# Side-chain swaps in a minibinder against RsfS

The target was the ribosomal silencing factor RsfS from Bacteroidota.

Target sequence: MQEQSLLEAVIKGLQDKKASHINQLDLRELEHRIADYFIIAEAESKIQVRAIAQGVEDFALRMSKEKPYRTEGFENAEWIIVDFINIVVHIFQREARMHYQLEQLWGDAISTPIPD

Starting binder sequence: MSFEELFEKLNESDREFIEYFLRKIERKYGKSLKNSKSKKSKKYLKAYKKAMKKLYKLLEELAQ

Structure prediction before any mutation:
Amino acid sequence: MQEQSLLEAVIKGLQDKKASHINQLDLRELEHRIADYFIIAEAESKIQVRAIAQGVEDFALRMSKEKPYRTEGFENAEWIIVDFINIVVHIFQREARMHYQLEQLWGDAISTPIPD
Amino acid sequence: MSFEELFEKLNESDREFIEYFLRKIERKYGKSLKNSKSKKSKKYLKAYKKAMKKLYKLLEELAQ
Repeated sequence: MQEQSLLEAVIKGLQDKKASHINQLDLRELEHRIADYFIIAEAESKIQVRAIAQGVEDFALRMSKEKPYRTEGFENAEWIIVDFINIVVHIFQREARMHYQLEQLWGDAISTPIPD
Repeated sequence: MSFEELFEKLNESDREFIEYFLRKIERKYGKSLKNSKSKKSKKYLKAYKKAMKKLYKLLEELAQ
């Protein structure tokens, strides 16, 4: 499976479910990277965060035939991780995104905002 | 505070995220701790230490 195809599928899943402030972090030039990309987005409510995570999984399966290696945090839904190994999707409730500032932690990555 | 002391302050959900990131770092770099002497192993050890520094920073944020 092409990594670019999975990237497209993940982004379309986020957009379809109306995730907000979608941002791509390109980690590939970092020697200390733990994935090639982080895709980060937010929503207002836990219900919306769960729906977005499900949408990402559905689009990845339909468009790229990829299932996540692991999904974390689905029940609490303040911060859901959908891990496809080299692409990791982070879906936050807005308040949690602002609190933990994962993008600042990985501020040495190349950041590209993606249209909602 | 030590990693273990901060980790023990976390709620269960936050512990799961720290464990997730720890497993991800270990999957990528864990062998660097065992292969101590090659130039490639030294590069991986350096990368491992940088990744763990980021994880410790996340742990501090979660433990607050």

All structures and binding effects described here were predicted, and none was measured.

## Mutant 1

The starting design served as the template, and its second helix received asparagine in place of Arg23, serine in place of Ile25 and glutamate in place of Lys28. Arg23 had formed a salt bridge with target Glu72 near target Arg70, Ile25 had grazed target Ile34, and Lys28 had lain near target Arg33.

These swaps left a much weaker predicted binder, with no reliable placement on the target. Losing the salt bridge or the hydrophobic isoleucine may have hurt, but the effects could not be separated.

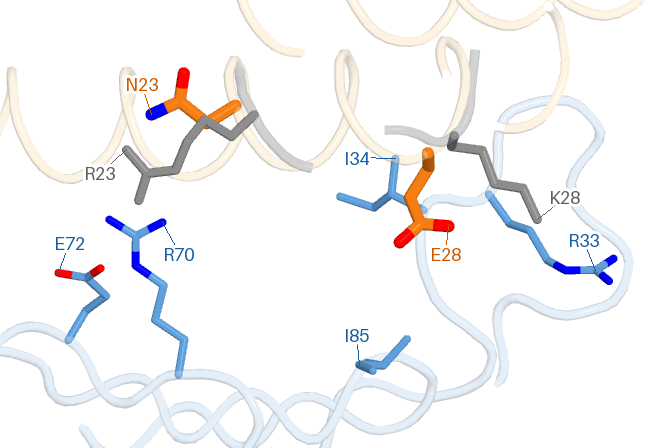
Glutamate for Lys28 and asparagine for Arg23 near target Arg33, Arg70 and Glu72, with old side chains gray, new ones orange and target residues blue. These views use one predicted model apiece and draw its polar contacts as dashes; the text follows the consensus of the predictions, so the two can differ.

## Mutant 2

Glycine went in place of binder Tyr20, whose ring had lain against target Arg70, Glu72, Ile81 and Asp83 while hydrogen-bonding to Asp83.

For this variant, predicted binding deteriorated sharply, and no convincing complex formed. Glycine presumably stripped away the ring's cover over the target's strands, and it may also have loosened the helix.

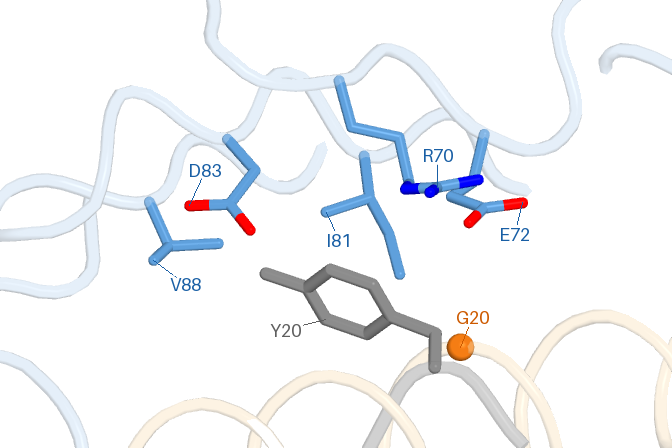
Glycine for Tyr20, with target Arg70, Glu72, Ile81 and Asp83.

## Mutant 3

The binder took tryptophan in place of Ile25, which had only brushed target Ile34.

Where this swap was made, computed affinity slipped. The indole packed against target Ile34 and Trp106 and hydrogen-bonded to the backbone of target His32. Those additions did not explain the decline; perhaps isoleucine fitted better between the binder's own helices.

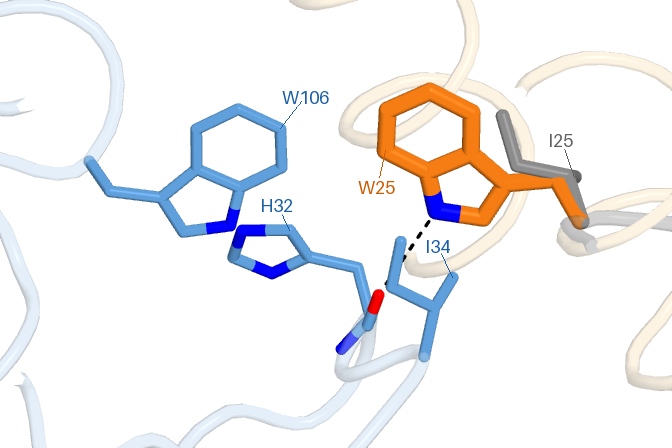
Tryptophan for Ile25, with target His32, Ile34 and Trp106.

## Mutant 4

This mutant carried histidine in place of Phe21, tyrosine in place of Lys24 and tyrosine in place of Leu62. Phe21 had rested on target Ile34, Trp79 and Ile81, and Leu62 on target Tyr100. Lys24 had touched target Ile34, paired with target Asp83 and hydrogen-bonded to the backbone of target Ile85.

The combination left a far weaker binder in the prediction, without a dependable binding mode. A more polar ring on a hydrophobic patch and a lost salt bridge were both plausible causes.

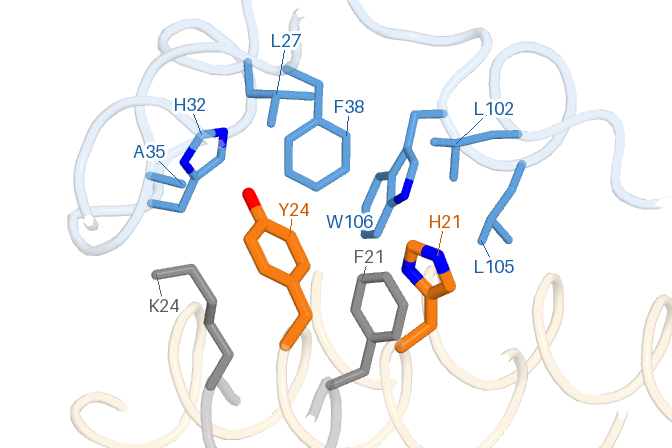
Tyrosine for Lys24 and histidine for Phe21, with target His32, Phe38, Leu102 and Trp106.

## Mutant 5

Alanine was put in place of binder Arg27, which had hardly reached target Tyr69.

For the alanine variant, binding probably persisted about unchanged, and the swap was not kept. Ala27 made no lasting contact, though binder Asp14 gained a hydrogen bond to target Tyr100 and binder Leu58 traded target Trp79 for Leu105. The arginine had apparently contributed little.

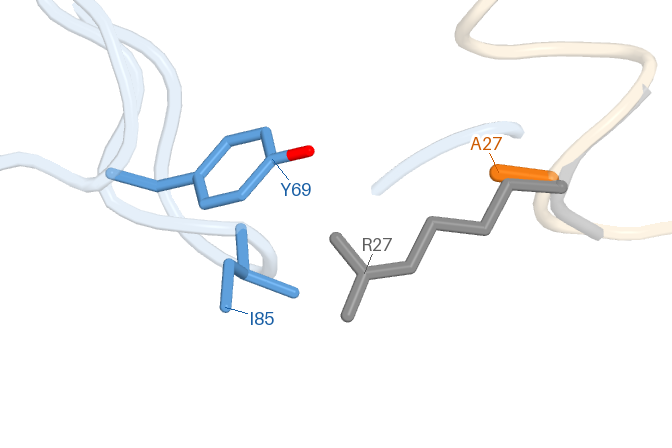
Alanine for Arg27, with target Tyr69 and Ile85.

## Mutant 6

Serine went in place of Tyr20, the binder ring that had covered target Ile81 and hydrogen-bonded to target Asp83.

With this swap, predicted affinity fell steeply and the binder's position became uncertain. Serine kept a hydroxyl yet failed as glycine had, suggesting that the site needed tyrosine's reach and broad face.

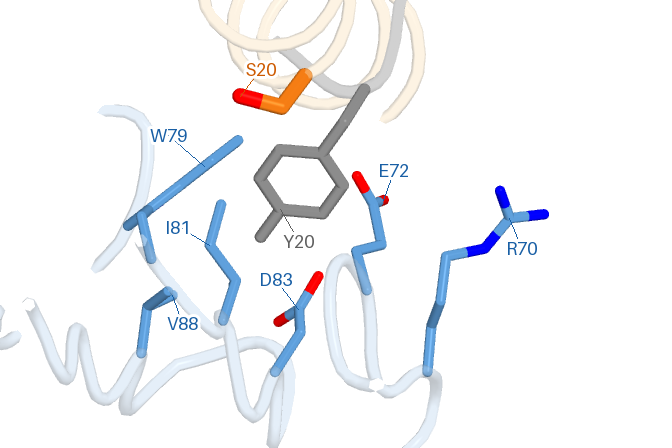
Serine for Tyr20, with target Arg70, Glu72, Ile81 and Asp83.

## Mutant 7

The binder's third helix received asparagine in place of Leu58, which had packed against target Trp79.

Asparagine left a much weaker modelled binder that found no credible seat. A short, polar amide was probably a poor substitute for leucine beside an indole ring.

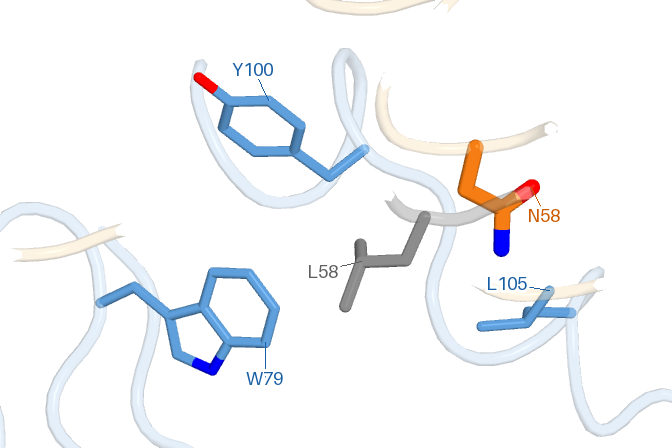
Asparagine for Leu58, laid onto the earlier design's pose, with target Trp79, Tyr100 and Leu105.

## Mutant 8

The same helix took arginine in place of Lys57, isoleucine in place of Leu58 and glutamate in place of Leu62. The old residues had touched target Leu105, Trp79 and Tyr100, respectively.

For this variant, computed binding deteriorated severely, leaving no trustworthy complex. Glutamate put a charge at a hydrophobic contact, and isoleucine's branching may have fitted poorly, but neither was tested alone.

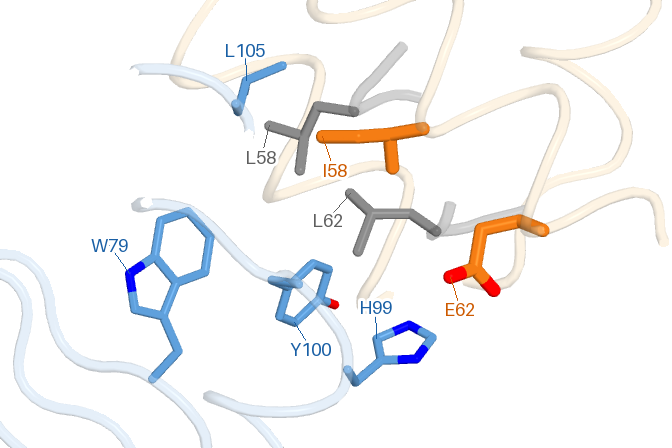
Isoleucine for Leu58 and glutamate for Leu62, with target Trp79, Tyr100 and Leu105.

## Mutant 9

Here the binder had glycine in place of Phe21, asparagine in place of Lys43 and tyrosine in place of Leu62. Phe21 had covered target Ile34, Trp79 and Ile81, Lys43 had skimmed target Glu31, and Leu62 had met target Tyr100.

Where these swaps were made, expected affinity plunged and docking became unreliable. The hole left by the phenyl ring was the obvious suspect, although Tyr62 was also shared with mutant 4.

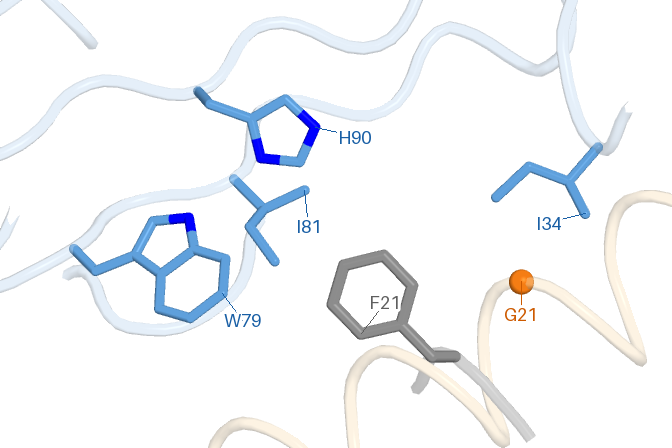
Glycine for Phe21, with target Ile34, Trp79, Ile81 and His90.

## Mutant 10

Histidine was introduced in place of binder Ile25, a marginal neighbor of target Ile34.

The swap left a far weaker predicted binder with no settled orientation. So slight a contact could hardly account for that. Since tryptophan had cost less, the position probably needed hydrophobicity, perhaps to support the binder's fold.

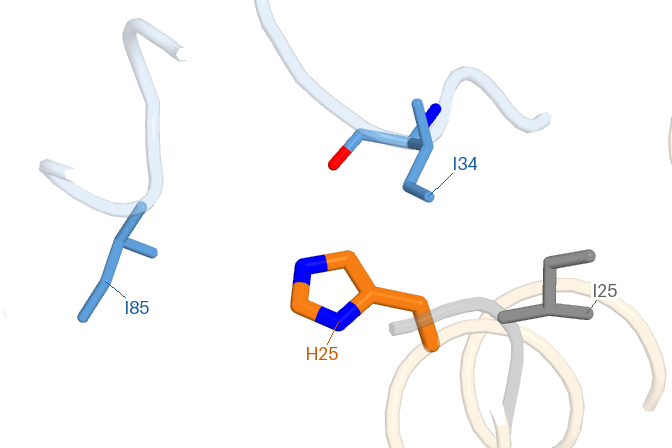
Histidine for Ile25, with target Ile34 and Ile85.

## Mutant 11

Glycine went in place of binder Ala51, which had just reached target His32.

For the glycine variant, predicted binding stayed about the same, and the template was retained. Gly51 still only grazed that histidine, so the methyl group seemed dispensable. Elsewhere, binder Ser13 and Asp14 gained hydrogen bonds around target His99 and Tyr100, while binder Phe17 lost target Ile81.

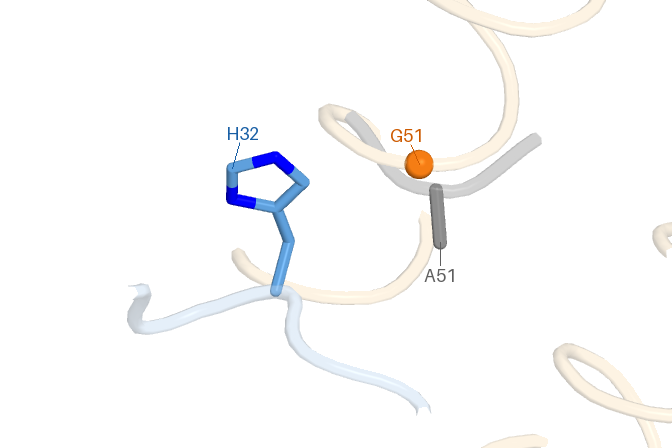
Glycine for Ala51, with target His32.

## Mutant 12

This mutant combined valine in place of Phe21, tryptophan in place of Tyr29 and valine in place of Leu58. Phe21 and Leu58 had shared target Trp79. Tyr29 had leaned on target His32 and hydrogen-bonded to the backbone of target Glu31 and Arg33.

With these swaps, modelled affinity dropped heavily, and no well-defined complex emerged. The valines may have been too short to fill the hydrophobic center, while tryptophan lacked tyrosine's hydroxyl.

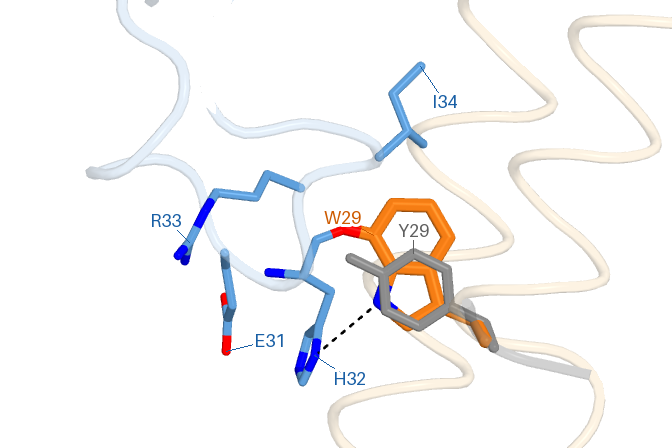
Tryptophan for Tyr29, with target Glu31, His32, Arg33 and Ile34.

## Mutant 13

The binder received tryptophan in place of Ala47, which had sat against target His32.

Tryptophan left a weaker binder in the prediction. It packed on target Glu31 instead, suggesting that the indole was too bulky for alanine's spot beside the histidine.

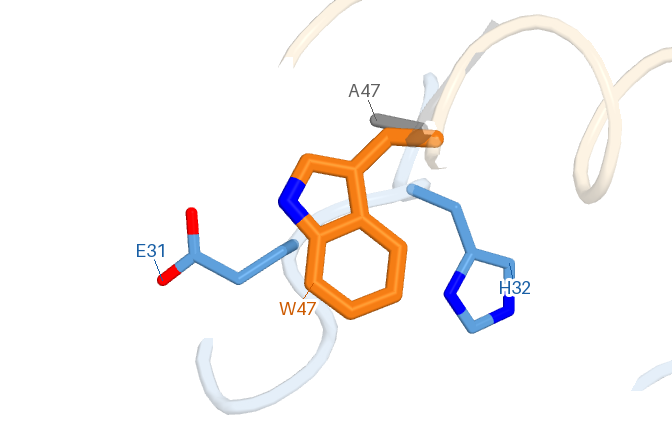
Tryptophan for Ala47, with target Glu31 and His32.

## Mutant 14

The swaps were tryptophan in place of Tyr29, leucine in place of Ala47 and alanine in place of Lys54. All three old residues had touched target His32, with Tyr29 bonding to the neighboring backbone. Lys54 had also packed on target Leu105 and Trp106, hydrogen-bonded to the Leu105 backbone and paired with target Asp108.

For this variant, binding probably deteriorated. Trp29 kept target His32 but lost the backbone bonds, Leu47 touched target Glu31 and His32, and Ala54 scarcely reached target Leu105. The missing polar links likely outweighed any added packing.

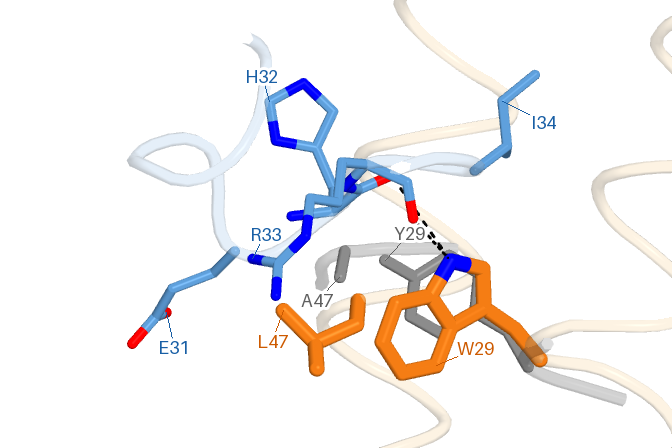
Tryptophan for Tyr29 and leucine for Ala47, with target Glu31, His32 and Arg33.

## Mutant 15

The binder took leucine in place of Lys50, histidine in place of Ala51 and arginine in place of Leu58. Lys50 had packed on target His32, Ala51 had brushed it, and Leu58 had met target Trp79.

Where these swaps were made, predicted affinity was roughly preserved, and none was adopted. Leu50 stayed on target His32, and His51 bonded to that residue's backbone while packing on it and on target Ile34 and Trp106. Arg58 lay against target Tyr100 and hydrogen-bonded to the backbone of target His99 and Tyr100. Unlike asparagine, arginine was long enough to find polar partners, which, along with His51, may have offset the lost leucine.

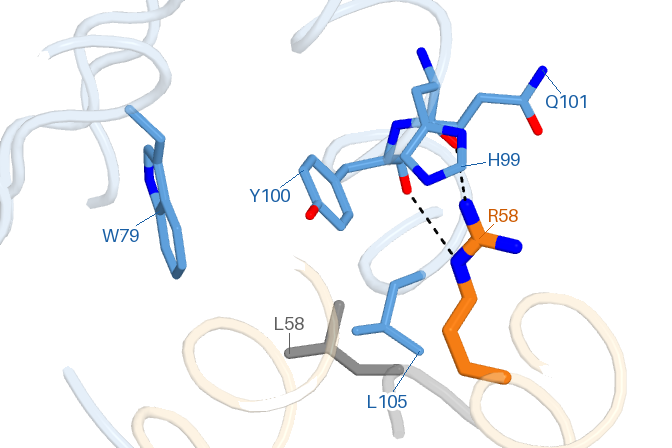
Arginine for Leu58, with target Trp79, His99, Tyr100 and Leu105.

## Mutant 16

This mutant had alanine in place of Arg23, histidine in place of Lys24 and phenylalanine in place of Leu62. Arg23 and Lys24 had formed salt bridges with target Glu72 and Asp83, respectively, and Leu62 had touched target Tyr100.

The trio left a much weaker computed binder that could not be placed with confidence. Removing positive charge opposite the acidic strands probably hurt, though the bulkier Phe62 could also have contributed.

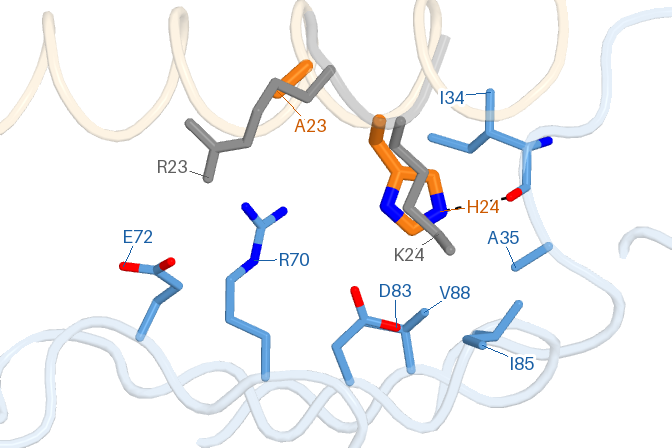
Histidine for Lys24 and alanine for Arg23, with target Ile34, Glu72, Asp83 and Ile85.

## Mutant 17

Arginine went in place of binder Glu61, which had only skirted target His99 and Tyr100.

For the arginine variant, predicted binding improved greatly, and it became the template. Arg61 hydrogen-bonded to the backbone of both residues and packed against target Gln101. Guanidinium can donate to backbone carbonyls, as glutamate cannot, and that probably drove the gain. Binder Asp14 also bonded to target His99 and Tyr100, but it had done so in the less successful mutant 14.

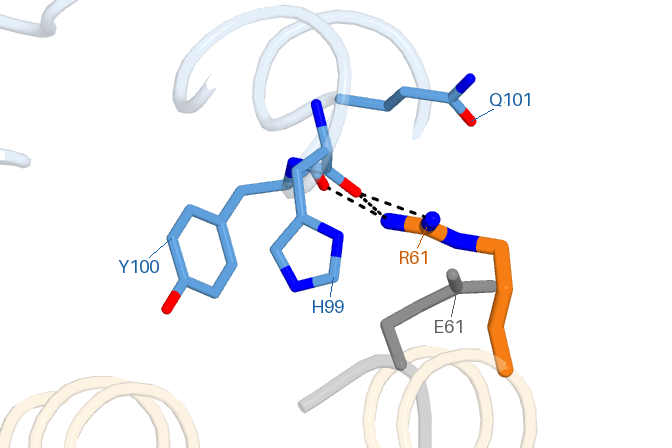
Arginine for Glu61, with target His99, Tyr100 and Gln101.

## Mutant 18

The new template received lysine in place of Phe17, leucine in place of Phe21 and tryptophan in place of Lys54. In this template, Phe17 had packed on target Trp79, Phe92 and Tyr100, and Phe21 on target Ile34, Phe38, His90 and Leu102. Lys54 had touched target His32 and Trp106 and bonded to target Asp108 and the Leu105 backbone.

With these swaps, expected affinity slipped. Lys17 lay on target Trp79 and Ile81 and bonded to the Trp79 backbone, but Leu21 hardly reached target Ile34. Trp54 packed on target Ile34, Leu105 and Trp106 without lysine's polar links. Thinner central packing and the lost salt bridge were likely contributors.

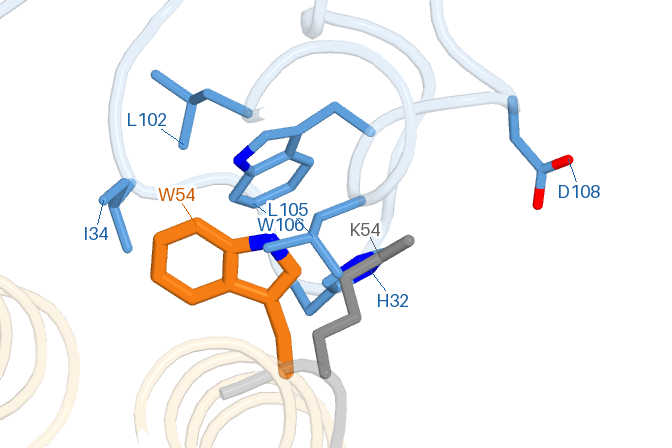
Tryptophan for Lys54, with target His32, Ile34, Leu105, Trp106 and Asp108.

## Mutant 19

The Arg61 template took phenylalanine in place of Ser13, methionine in place of Phe17 and arginine in place of Lys54. Ser13 had grazed target Asn76, Glu78 and Tyr100, Phe17 had packed around target Trp79, and Lys54 had linked target Asp108 and the Leu105 backbone.

These swaps left a stronger predicted binder and were carried forward. Phe13 packed on target Asn76 and Trp79, and Met17 on target Glu72, Trp79 and Ile81. Arg54 kept lysine's polar links and added a hydrogen bond to target His32. Both the shared cover over the tryptophan and the extra bond may have helped, but no swap was isolated.

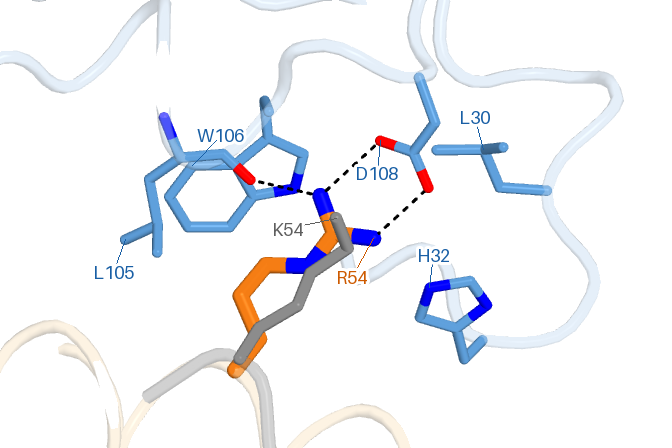
Arginine for Lys54, with target His32, Leu105, Trp106 and Asp108.

## What the predictions favored for RsfS

Mutant 19 was the best design overall, carrying Phe13, Met17, Arg54 and Arg61. It was predicted to bind far better than the start, with a confidently modelled interface.

Final binder sequence: MSFEELFEKLNEFDREMIEYFLRKIERKYGKSLKNSKSKKSKKYLKAYKKAMKRLYKLLERLAQ

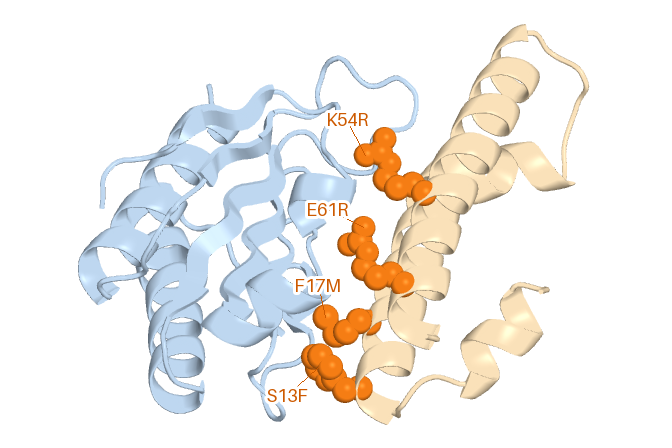
The final complex, with the target pale blue, the binder pale orange and side chains that differ from the start as orange spheres.

The predictions favored hydrophobic cover over target Ile34, Trp79 and Ile81, supplied by binder Phe13, Met17, Tyr20 and Phe21. Tyr20, which also bonded to target Asp83, could not be cut down. Binder Leu58 and Leu62 extended the cover to target Leu105 and Tyr100.

Around that center, they favored long, positive hydrogen-bond donors on the binder: lysine at 24 for target Asp83, arginine or lysine at 54 for target Asp108, and above all arginine at 61 for the target backbone around Tyr100. Near the target's His32 loop, they preferred isoleucine at binder position 25, tyrosine at 29 and a small residue at 47.

They argued against tryptophan at binder position 25 or 47, histidine at 25 and a short polar residue at 58. Shrinking Phe21 or removing the positive charge at 24 or 54 also looked costly, though that evidence came only from combined swaps.